Researcher: The target is a RelE/StbE family addiction module toxin from Rickettsiaceae: MFKVIWENKARAELAELPYPLKILDKVESYLAQNPIVLGKPLKGEYKNLYRYRFGNYRIIYSVSIEKSTVTVIKIGHRANIY

The starting antibody Fv, numbered sequentially along each chain, is: VH: EVQLVESGGGLVQPGGSLRLSCAASEFTFSDYDMSWVRQAPGKGLEWVSVITIDGSTYYADSVKGRFTISRDNSKNTLYLQMNSLRAEDTGVYYCARDDDYSFDYWGQGTLVTVSS VL: DIQMTQSPSSLSASVGDRVTITCQASQDVFGFVNWYQQKPGKAPKLLIFDLETLHTGVPSRFSASGSGTDFTFTISSLQPEDIATYYCHQGFGGVSTFGQGTRLEIK

Predicted starting complex, target first:
Amino acid sequence: MFKVIWENKARAELAELPYPLKILDKVESYLAQNPIVLGKPLKGEYKNLYRYRFGNYRIIYSVSIEKSTVTVIKIGHRANIY
Amino acid sequence: EVQLVESGGGLVQPGGSLRLSCAASEFTFSDYDMSWVRQAPGKGLEWVSVITIDGSTYYADSVKGRFTISRDNSKNTLYLQMNSLRAEDTGVYYCARDDDYSFDYWGQGTLVTVSS
Amino acid sequence: DIQMTQSPSSLSASVGDRVTITCQASQDVFGFVNWYQQKPGKAPKLLIFDLETLHTGVPSRFSASGSGTDFTFTISSLQPEDIATYYCHQGFGGVSTFGQGTRLEIK
């Protein structure tokens, strides 16, 4: 189980969403179990980042195997819902 | 190869309505998000709306409240109901298959002209 | 909204030339940039998605790269059939947005 760290911007984005606890639970209880398998690696200079799609949300994060941490950097959505 | 064919464009007065259709074939329609993208004469591309595989709908601010996207998976057809049309809605309307926020296949487009 | 600013608005080049088109995002899009080609009177066609991945059947003379907010599309050796308008597009999130387009002509 990886520990989840939320960068300040991602934490603020989460707080503005309609269902923040549902997203929080999905990331901390499900994604964090298998963050490398469940995510799609990004390309180019972002190759150390992953994207996980949950409904119409995109979760952008990095993984440290050494520290057993998932760091959430950004939450995206198909529309401007903030 | 994926095929998308739009229909329903035409000439309409401001305040009028049109319903666009897009017939899809050669892929599993229900597995893909679908978008409408428009292009005013001599101008660039503008995304209009998407309907996702779970049925969620999203709209550009310029059309929100006036346009309604829908789909019928049993008929492999995407729709765009356009109400309260304005002159700035004039353009070619493309149906596009939306594969993870990229538009990998497009129809030929249907022309909508809003003019008195 | 994430704005995509594309340049130049038009350009003219000779067959065999290397052509470069740039696109700048108003904020980080994490490399979710796509490129489309639209020939006169035709629908757009996807060339490149996810920053640098060529769509099926796209010739290898087309390439793209970028980092942060700055993205580049390149035709390594311009061919006569490459006359078109080219659009960048961000596919990260929010309202989906395109660059203004670059009209490419052959000298």

Modeller: All structures and outcomes here are computed predictions, with no experiment to confirm them.

Researcher: What happens with tyrosine in place of light Gly91 and alanine in place of light Gly93?

Modeller: The mutant ranks lower, so the start remains the working design. Light Tyr91 keeps the backbone hydrogen bond to target Arg58 and adds a hydrogen bond to Arg78, while light Ala93 only grazes target Gly76 and His77. Despite gains elsewhere, heavy Asp100 loses its salt bridge to target Arg53, which may contribute.

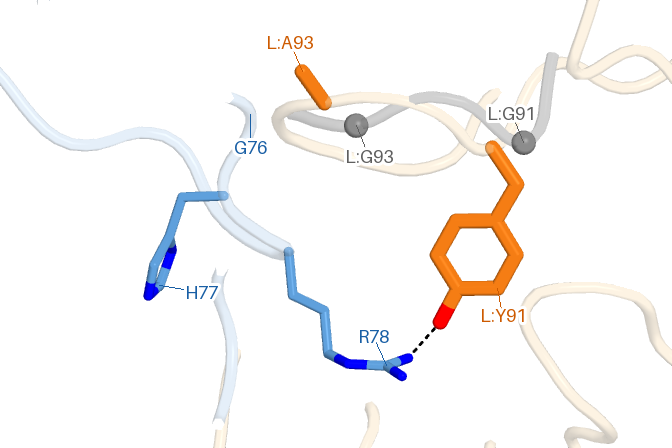
Light Tyr91 and Ala93 near target Gly76, His77 and Arg78, with old side chains gray, new ones orange and target residues blue. Only one of the repeated predictions is pictured each time, with dashes for its possible hydrogen bonds; some don't hold up in repeat predictions, and the text doesn't count them.

Researcher: And glutamine in place of heavy Tyr101?

Modeller: That is predicted to stabilize the complex, and it enters the working design. Tyrosine lies against target Arg58 and Arg78, glutamine against Arg78 alone. Heavy Asp100 settles against target Arg53, while heavy Asp33 loses its salt bridge there. A slimmer polar side chain may fit better among these arginines.

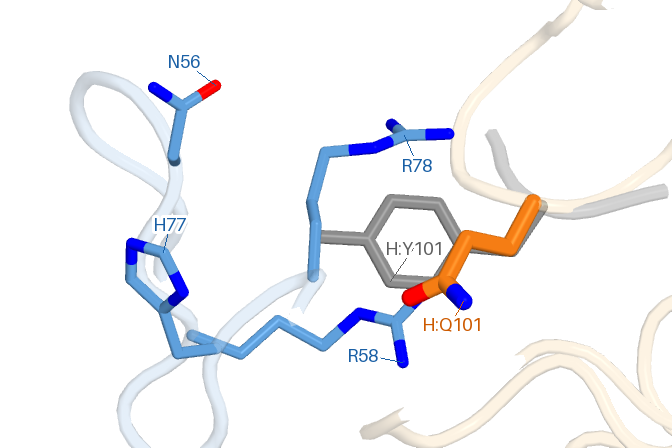
Glutamine in place of heavy Tyr101, with target Asn56, Arg58, His77 and Arg78.

Researcher: What about glutamate in place of light Asp28, with proline in place of light Val95?

Modeller: The pair ranks higher, and both are kept. Glutamate preserves the packing and hydrogen bond with target Tyr46, and proline rests against target Asn80, which valine only brushes. The salt bridge from heavy Asp33 to target Arg53 also returns. Proline may steady its loop, but the credit cannot be divided between the swaps.

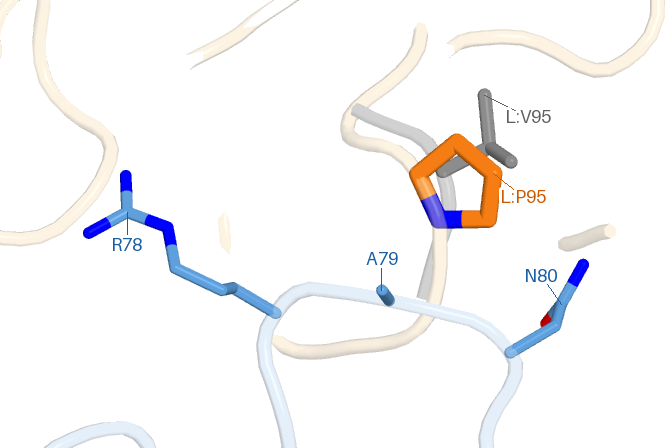
Proline in place of light Val95, with target Arg78, Ala79 and Asn80.

Researcher: Aspartate in place of light Leu51, plus phenylalanine in place of light Pro95?

Modeller: By the model, this mutant is far less likely to bind, and it is dropped. Leucine contacts target Lys43 and proline target Asn80, but the mutant cannot be placed reliably on the target, so there are no new contacts to explain the fall.

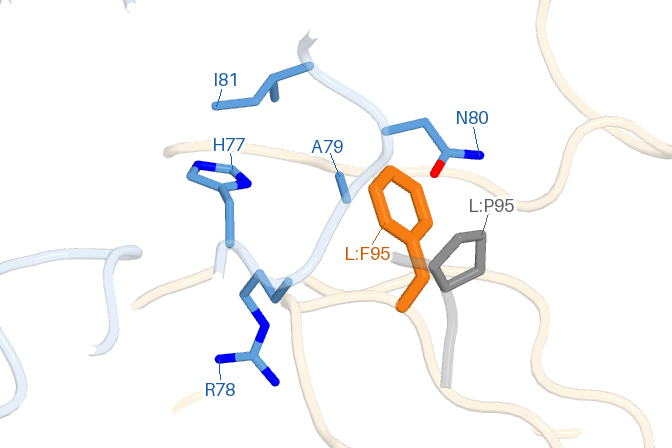
Phenylalanine in place of light Pro95, overlaid on the working design's pose near target His77, Arg78, Ala79, Asn80 and Ile81.

Researcher: How does phenylalanine in place of heavy Asp33 fare?

Modeller: It ranks far worse, so aspartate stays. The carboxylate forms salt bridges with target Arg53 and Arg78, whereas the ring merely leans on Arg78. Heavy Val50 and Tyr58 also lose their packing against that arginine. Bulk seems a poor substitute for negative charge here.

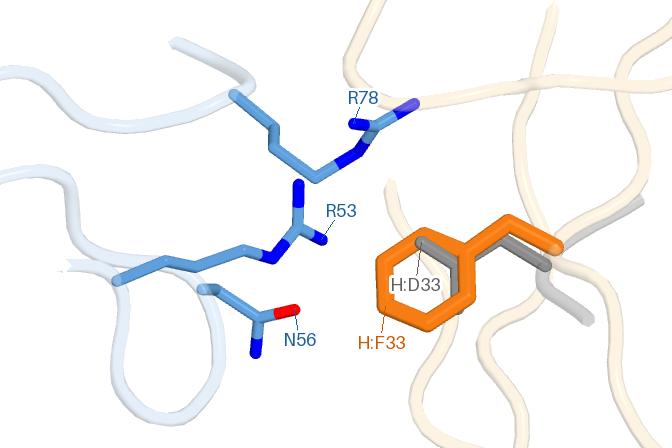
Phenylalanine in place of heavy Asp33, with target Arg53, Asn56 and Arg78.

Researcher: And glutamate in place of heavy Asp100?

Modeller: The ranking hardly moves, and the swap is not adopted. The longer acid keeps the salt bridge to target Arg51 and the backbone hydrogen bond to Arg58, but loses the Arg58 salt bridge, which therefore looks dispensable.

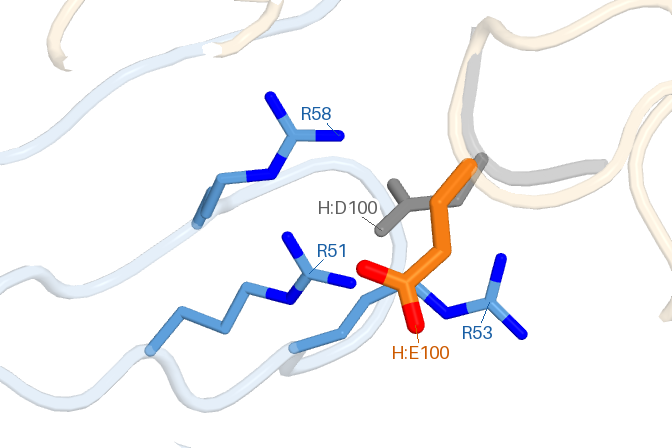
Glutamate in place of heavy Asp100, with target Arg51, Arg53 and Arg58.

Researcher: What does aspartate in place of heavy Ser56 do?

Modeller: It is predicted to be tolerated without benefit, so serine remains. Either residue hydrogen-bonds to target Asn56, and the added charge finds no salt bridge, which may be why little changes.

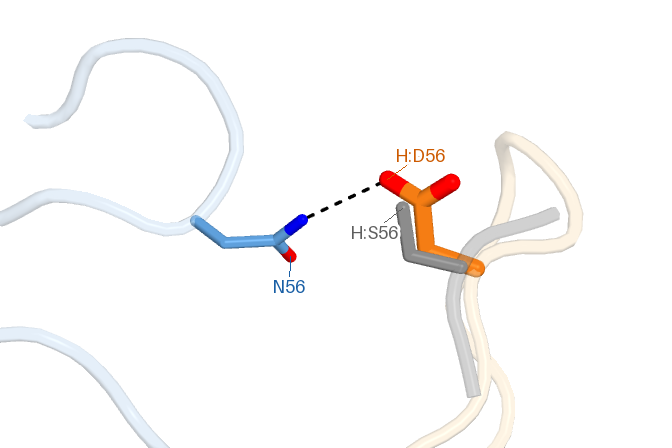
Aspartate in place of heavy Ser56, with target Asn56.

Researcher: Glutamate in place of heavy Tyr58?

Modeller: This ranks about level with the working design and is set aside. Glutamate still lies against target Asn56, His77 and Ala79, but gives up tyrosine's hydrogen bond to Asn56 and its contact with Arg78. Polar contacts elsewhere come and go. The aromatic ring appears unnecessary.

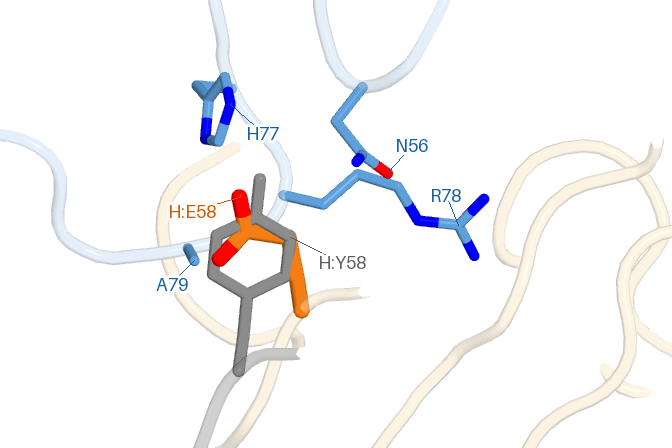
Glutamate in place of heavy Tyr58, with target Asn56, His77, Arg78 and Ala79.

Researcher: How about leucine in place of light Phe92?

Modeller: Leucine is predicted to be advantageous and is carried forward. Phenylalanine sits against target Ile60 and Lys74, with a backbone hydrogen bond to Arg58, while leucine only skims these residues and His77. The contacts thin out, so they do not explain the gain.

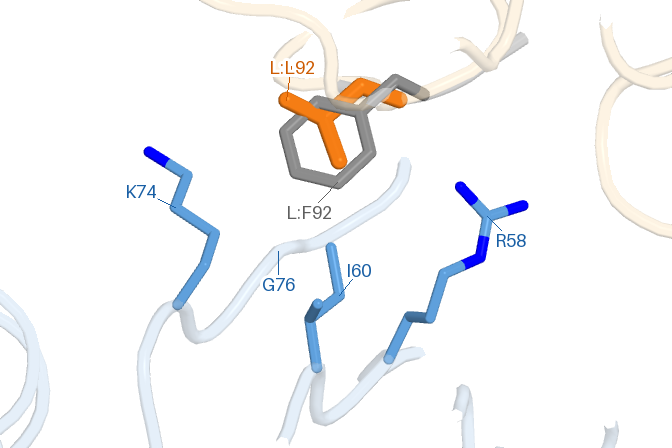
Leucine in place of light Phe92, with target Arg58, Ile60, Lys74 and Gly76.

Researcher: What of aspartate in place of light Thr53, with asparagine in place of light Gly91?

Modeller: The mutant ranks much the same, and neither swap is kept. Aspartate turns a glancing contact with target Lys43 into a salt bridge, and heavy Asp100 gains a salt bridge to target Arg53. Asparagine, however, loses glycine's backbone hydrogen bond to target Arg58. These effects may cancel.

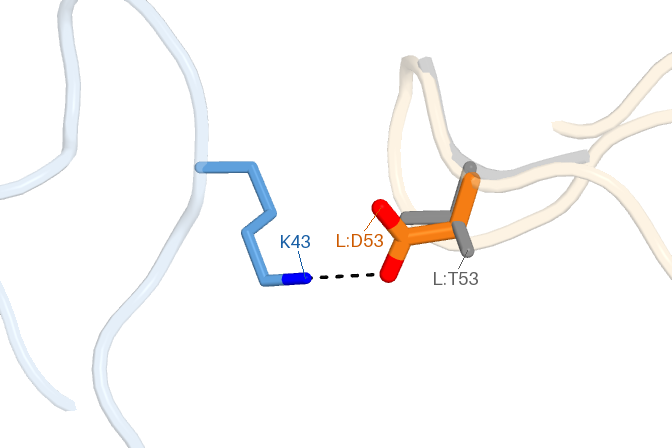
Aspartate in place of light Thr53, with target Lys43.

Researcher: Tyrosine in place of heavy Gln101, together with threonine in place of light Phe32?

Modeller: They are predicted to destabilize the complex greatly, and both are discarded. Tyrosine reaches beyond glutamine's contact with target Arg78 to Arg53, Asn56 and Arg58. But the light Phe32 ring covers target Leu42, Arg51, Arg58 and Ile60, whereas threonine scarcely reaches Arg51. Losing that cover is a plausible cause, although tyrosine already ranks below glutamine at heavy 101 and may share the blame.

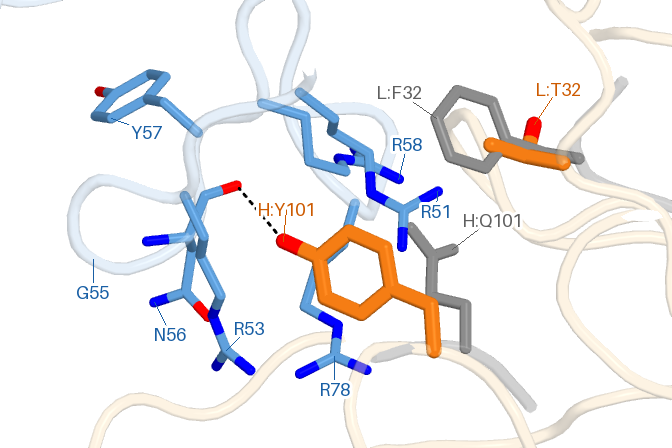
Tyrosine in place of heavy Gln101 and threonine in place of light Phe32, with target Arg51, Arg53, Asn56, Arg58 and Arg78.

Researcher: And threonine in place of heavy Asp33?

Modeller: It ranks lower, leaving the working design unchanged. The salt bridges to target Arg53 and Arg78 give way to a faint touch on Arg78, and heavy Val50 and Tyr58 again lose their packing there. With both a small polar residue and a large aromatic one falling short, the charge is probably what matters.

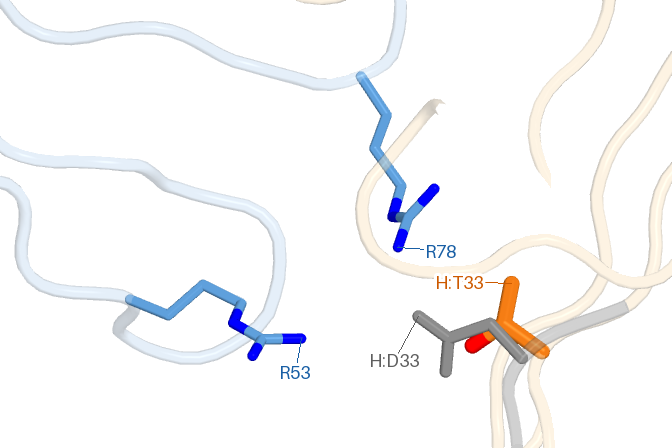
Threonine in place of heavy Asp33, with target Arg53 and Arg78.

Researcher: What happens with glutamate in place of light Phe30?

Modeller: The swap is predicted to be severely damaging and is rejected. Phenylalanine nestles against target Tyr46, Ile60, Ile73 and Lys74, while the mutant has no dependable modelled arrangement. A carboxylate is costly to remove from water, so it presumably suits this largely hydrophobic patch poorly.

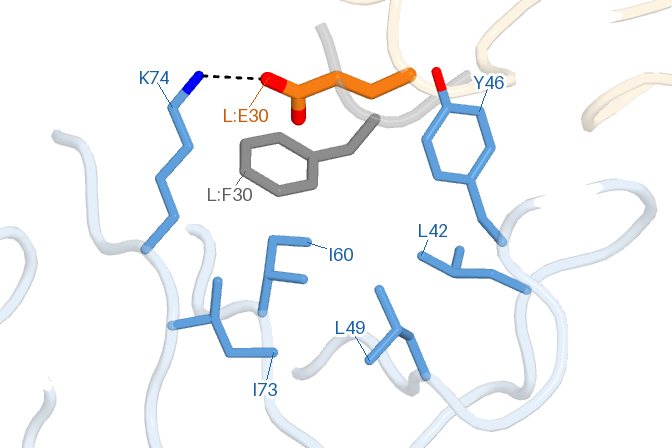
Glutamate in place of light Phe30, with target Leu42, Tyr46, Leu49, Ile60, Ile73 and Lys74.

Researcher: Serine in place of light Pro95?

Modeller: That ranks far lower, so proline stays. At this stage either residue only brushes target Arg78, Ala79 and Asn80, and the mutant even gains hydrogen bonds elsewhere, so contacts do not account for the result. Proline's restricted backbone may help hold the loop's shape.

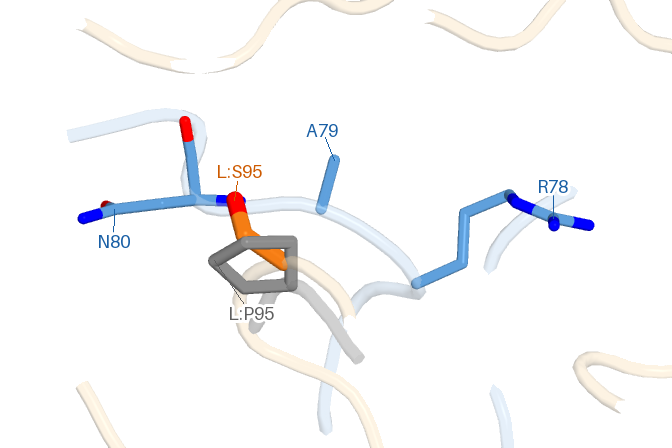
Serine in place of light Pro95, with target Arg78, Ala79 and Asn80.

Researcher: How about serine in place of heavy Thr52 and lysine in place of heavy Asp100?

Modeller: Together they are predicted to be tolerated, with no gain, and are not retained. Lysine forfeits the salt bridges to target Arg51 and Arg58 but keeps the backbone hydrogen bond to Arg58. Serine hydrogen-bonds to target Asn56, which threonine only grazes. That may compensate, or the charge at heavy 100 may matter little.

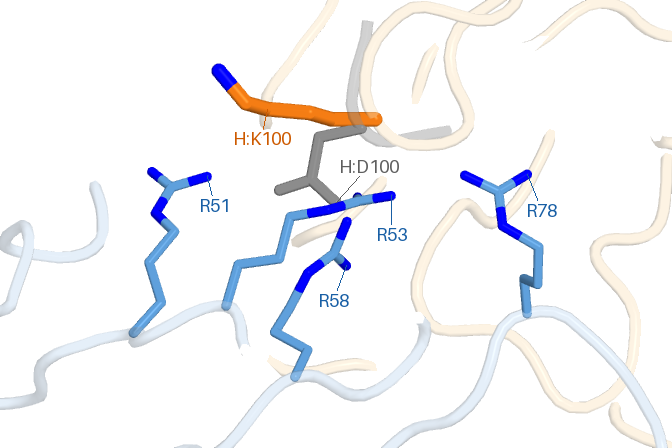
Lysine in place of heavy Asp100, with target Arg51, Arg53, Arg58 and Arg78.

Researcher: And threonine in place of heavy Tyr58, with alanine in place of light Gly91?

Modeller: This mutant ranks better and becomes the working design. Threonine keeps tyrosine's contacts with target His77 and Ala79 while releasing Asn56 and Arg78. Alanine preserves the backbone hydrogen bond to target Arg58, and the light Leu92 backbone now bonds to that arginine too. Light Asp50 trades a salt bridge with target Lys40 for one with Lys43. The firmer backbone hold may help, but neither swap is seen alone.

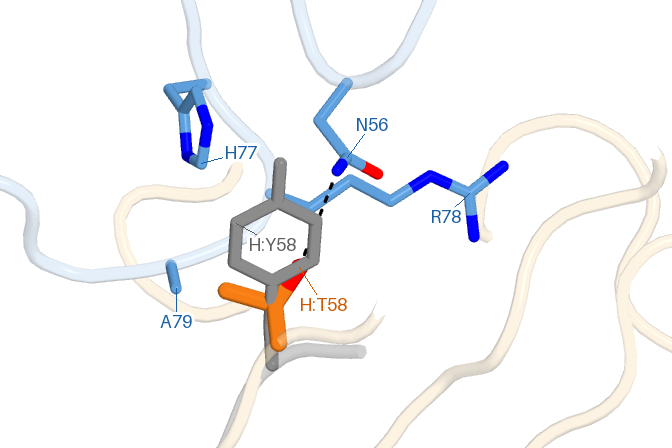
Threonine in place of heavy Tyr58, with target Asn56, His77, Arg78 and Ala79.

Researcher: Which design comes out best overall?

Modeller: That one, which ranks far above the start and has a confidently predicted interface. It carries heavy Thr58 and Gln101, and light Glu28, Ala91, Leu92 and Pro95: VH: EVQLVESGGGLVQPGGSLRLSCAASEFTFSDYDMSWVRQAPGKGLEWVSVITIDGSTTYADSVKGRFTISRDNSKNTLYLQMNSLRAEDTGVYYCARDDDQSFDYWGQGTLVTVSS VL: DIQMTQSPSSLSASVGDRVTITCQASQEVFGFVNWYQQKPGKAPKLLIFDLETLHTGVPSRFSASGSGTDFTFTISSLQPEDIATYYCHQALGGPSTFGQGTRLEIK

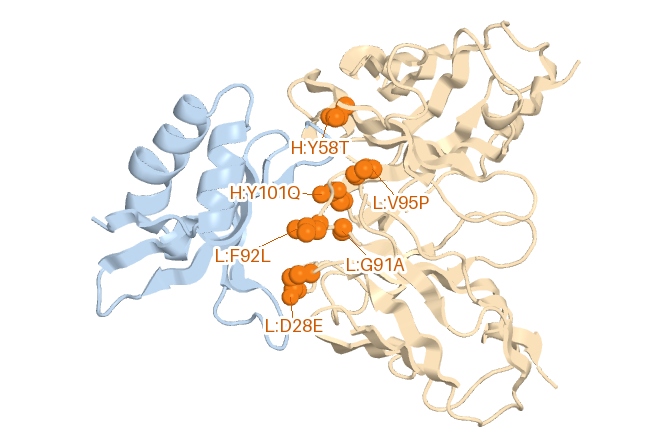
The whole final complex, with the target pale blue, the binder pale orange and side chains that differ from the start as orange spheres.

Researcher: So what does this target want from a binder?

Modeller: The predictions favor well-placed acids for its arginines and aromatic rings for its hydrophobic patch. Heavy Asp33 pairs with target Arg53 and Arg78, joined at Arg78 by heavy Asp98, which no mutant varies. Light Phe30 and Phe32 cover the surface around target Leu42, Tyr46, Ile60 and Ile73, though the evidence for Phe32 comes from a paired swap.

Around that core, they favor glutamine over tyrosine at heavy 101, leucine over phenylalanine at light 92, and proline at light 95. Compact residues at heavy 58 and light 91 do well together, with the light loop's backbone bonding to target Arg58 and His77.

They argue against a neutral residue at heavy 33, an acid at light 30, and losing the ring of light Phe32 or Pro95. Negative charge does not help everywhere on this basic surface: acids at heavy 56 and 58 bring no predicted gain.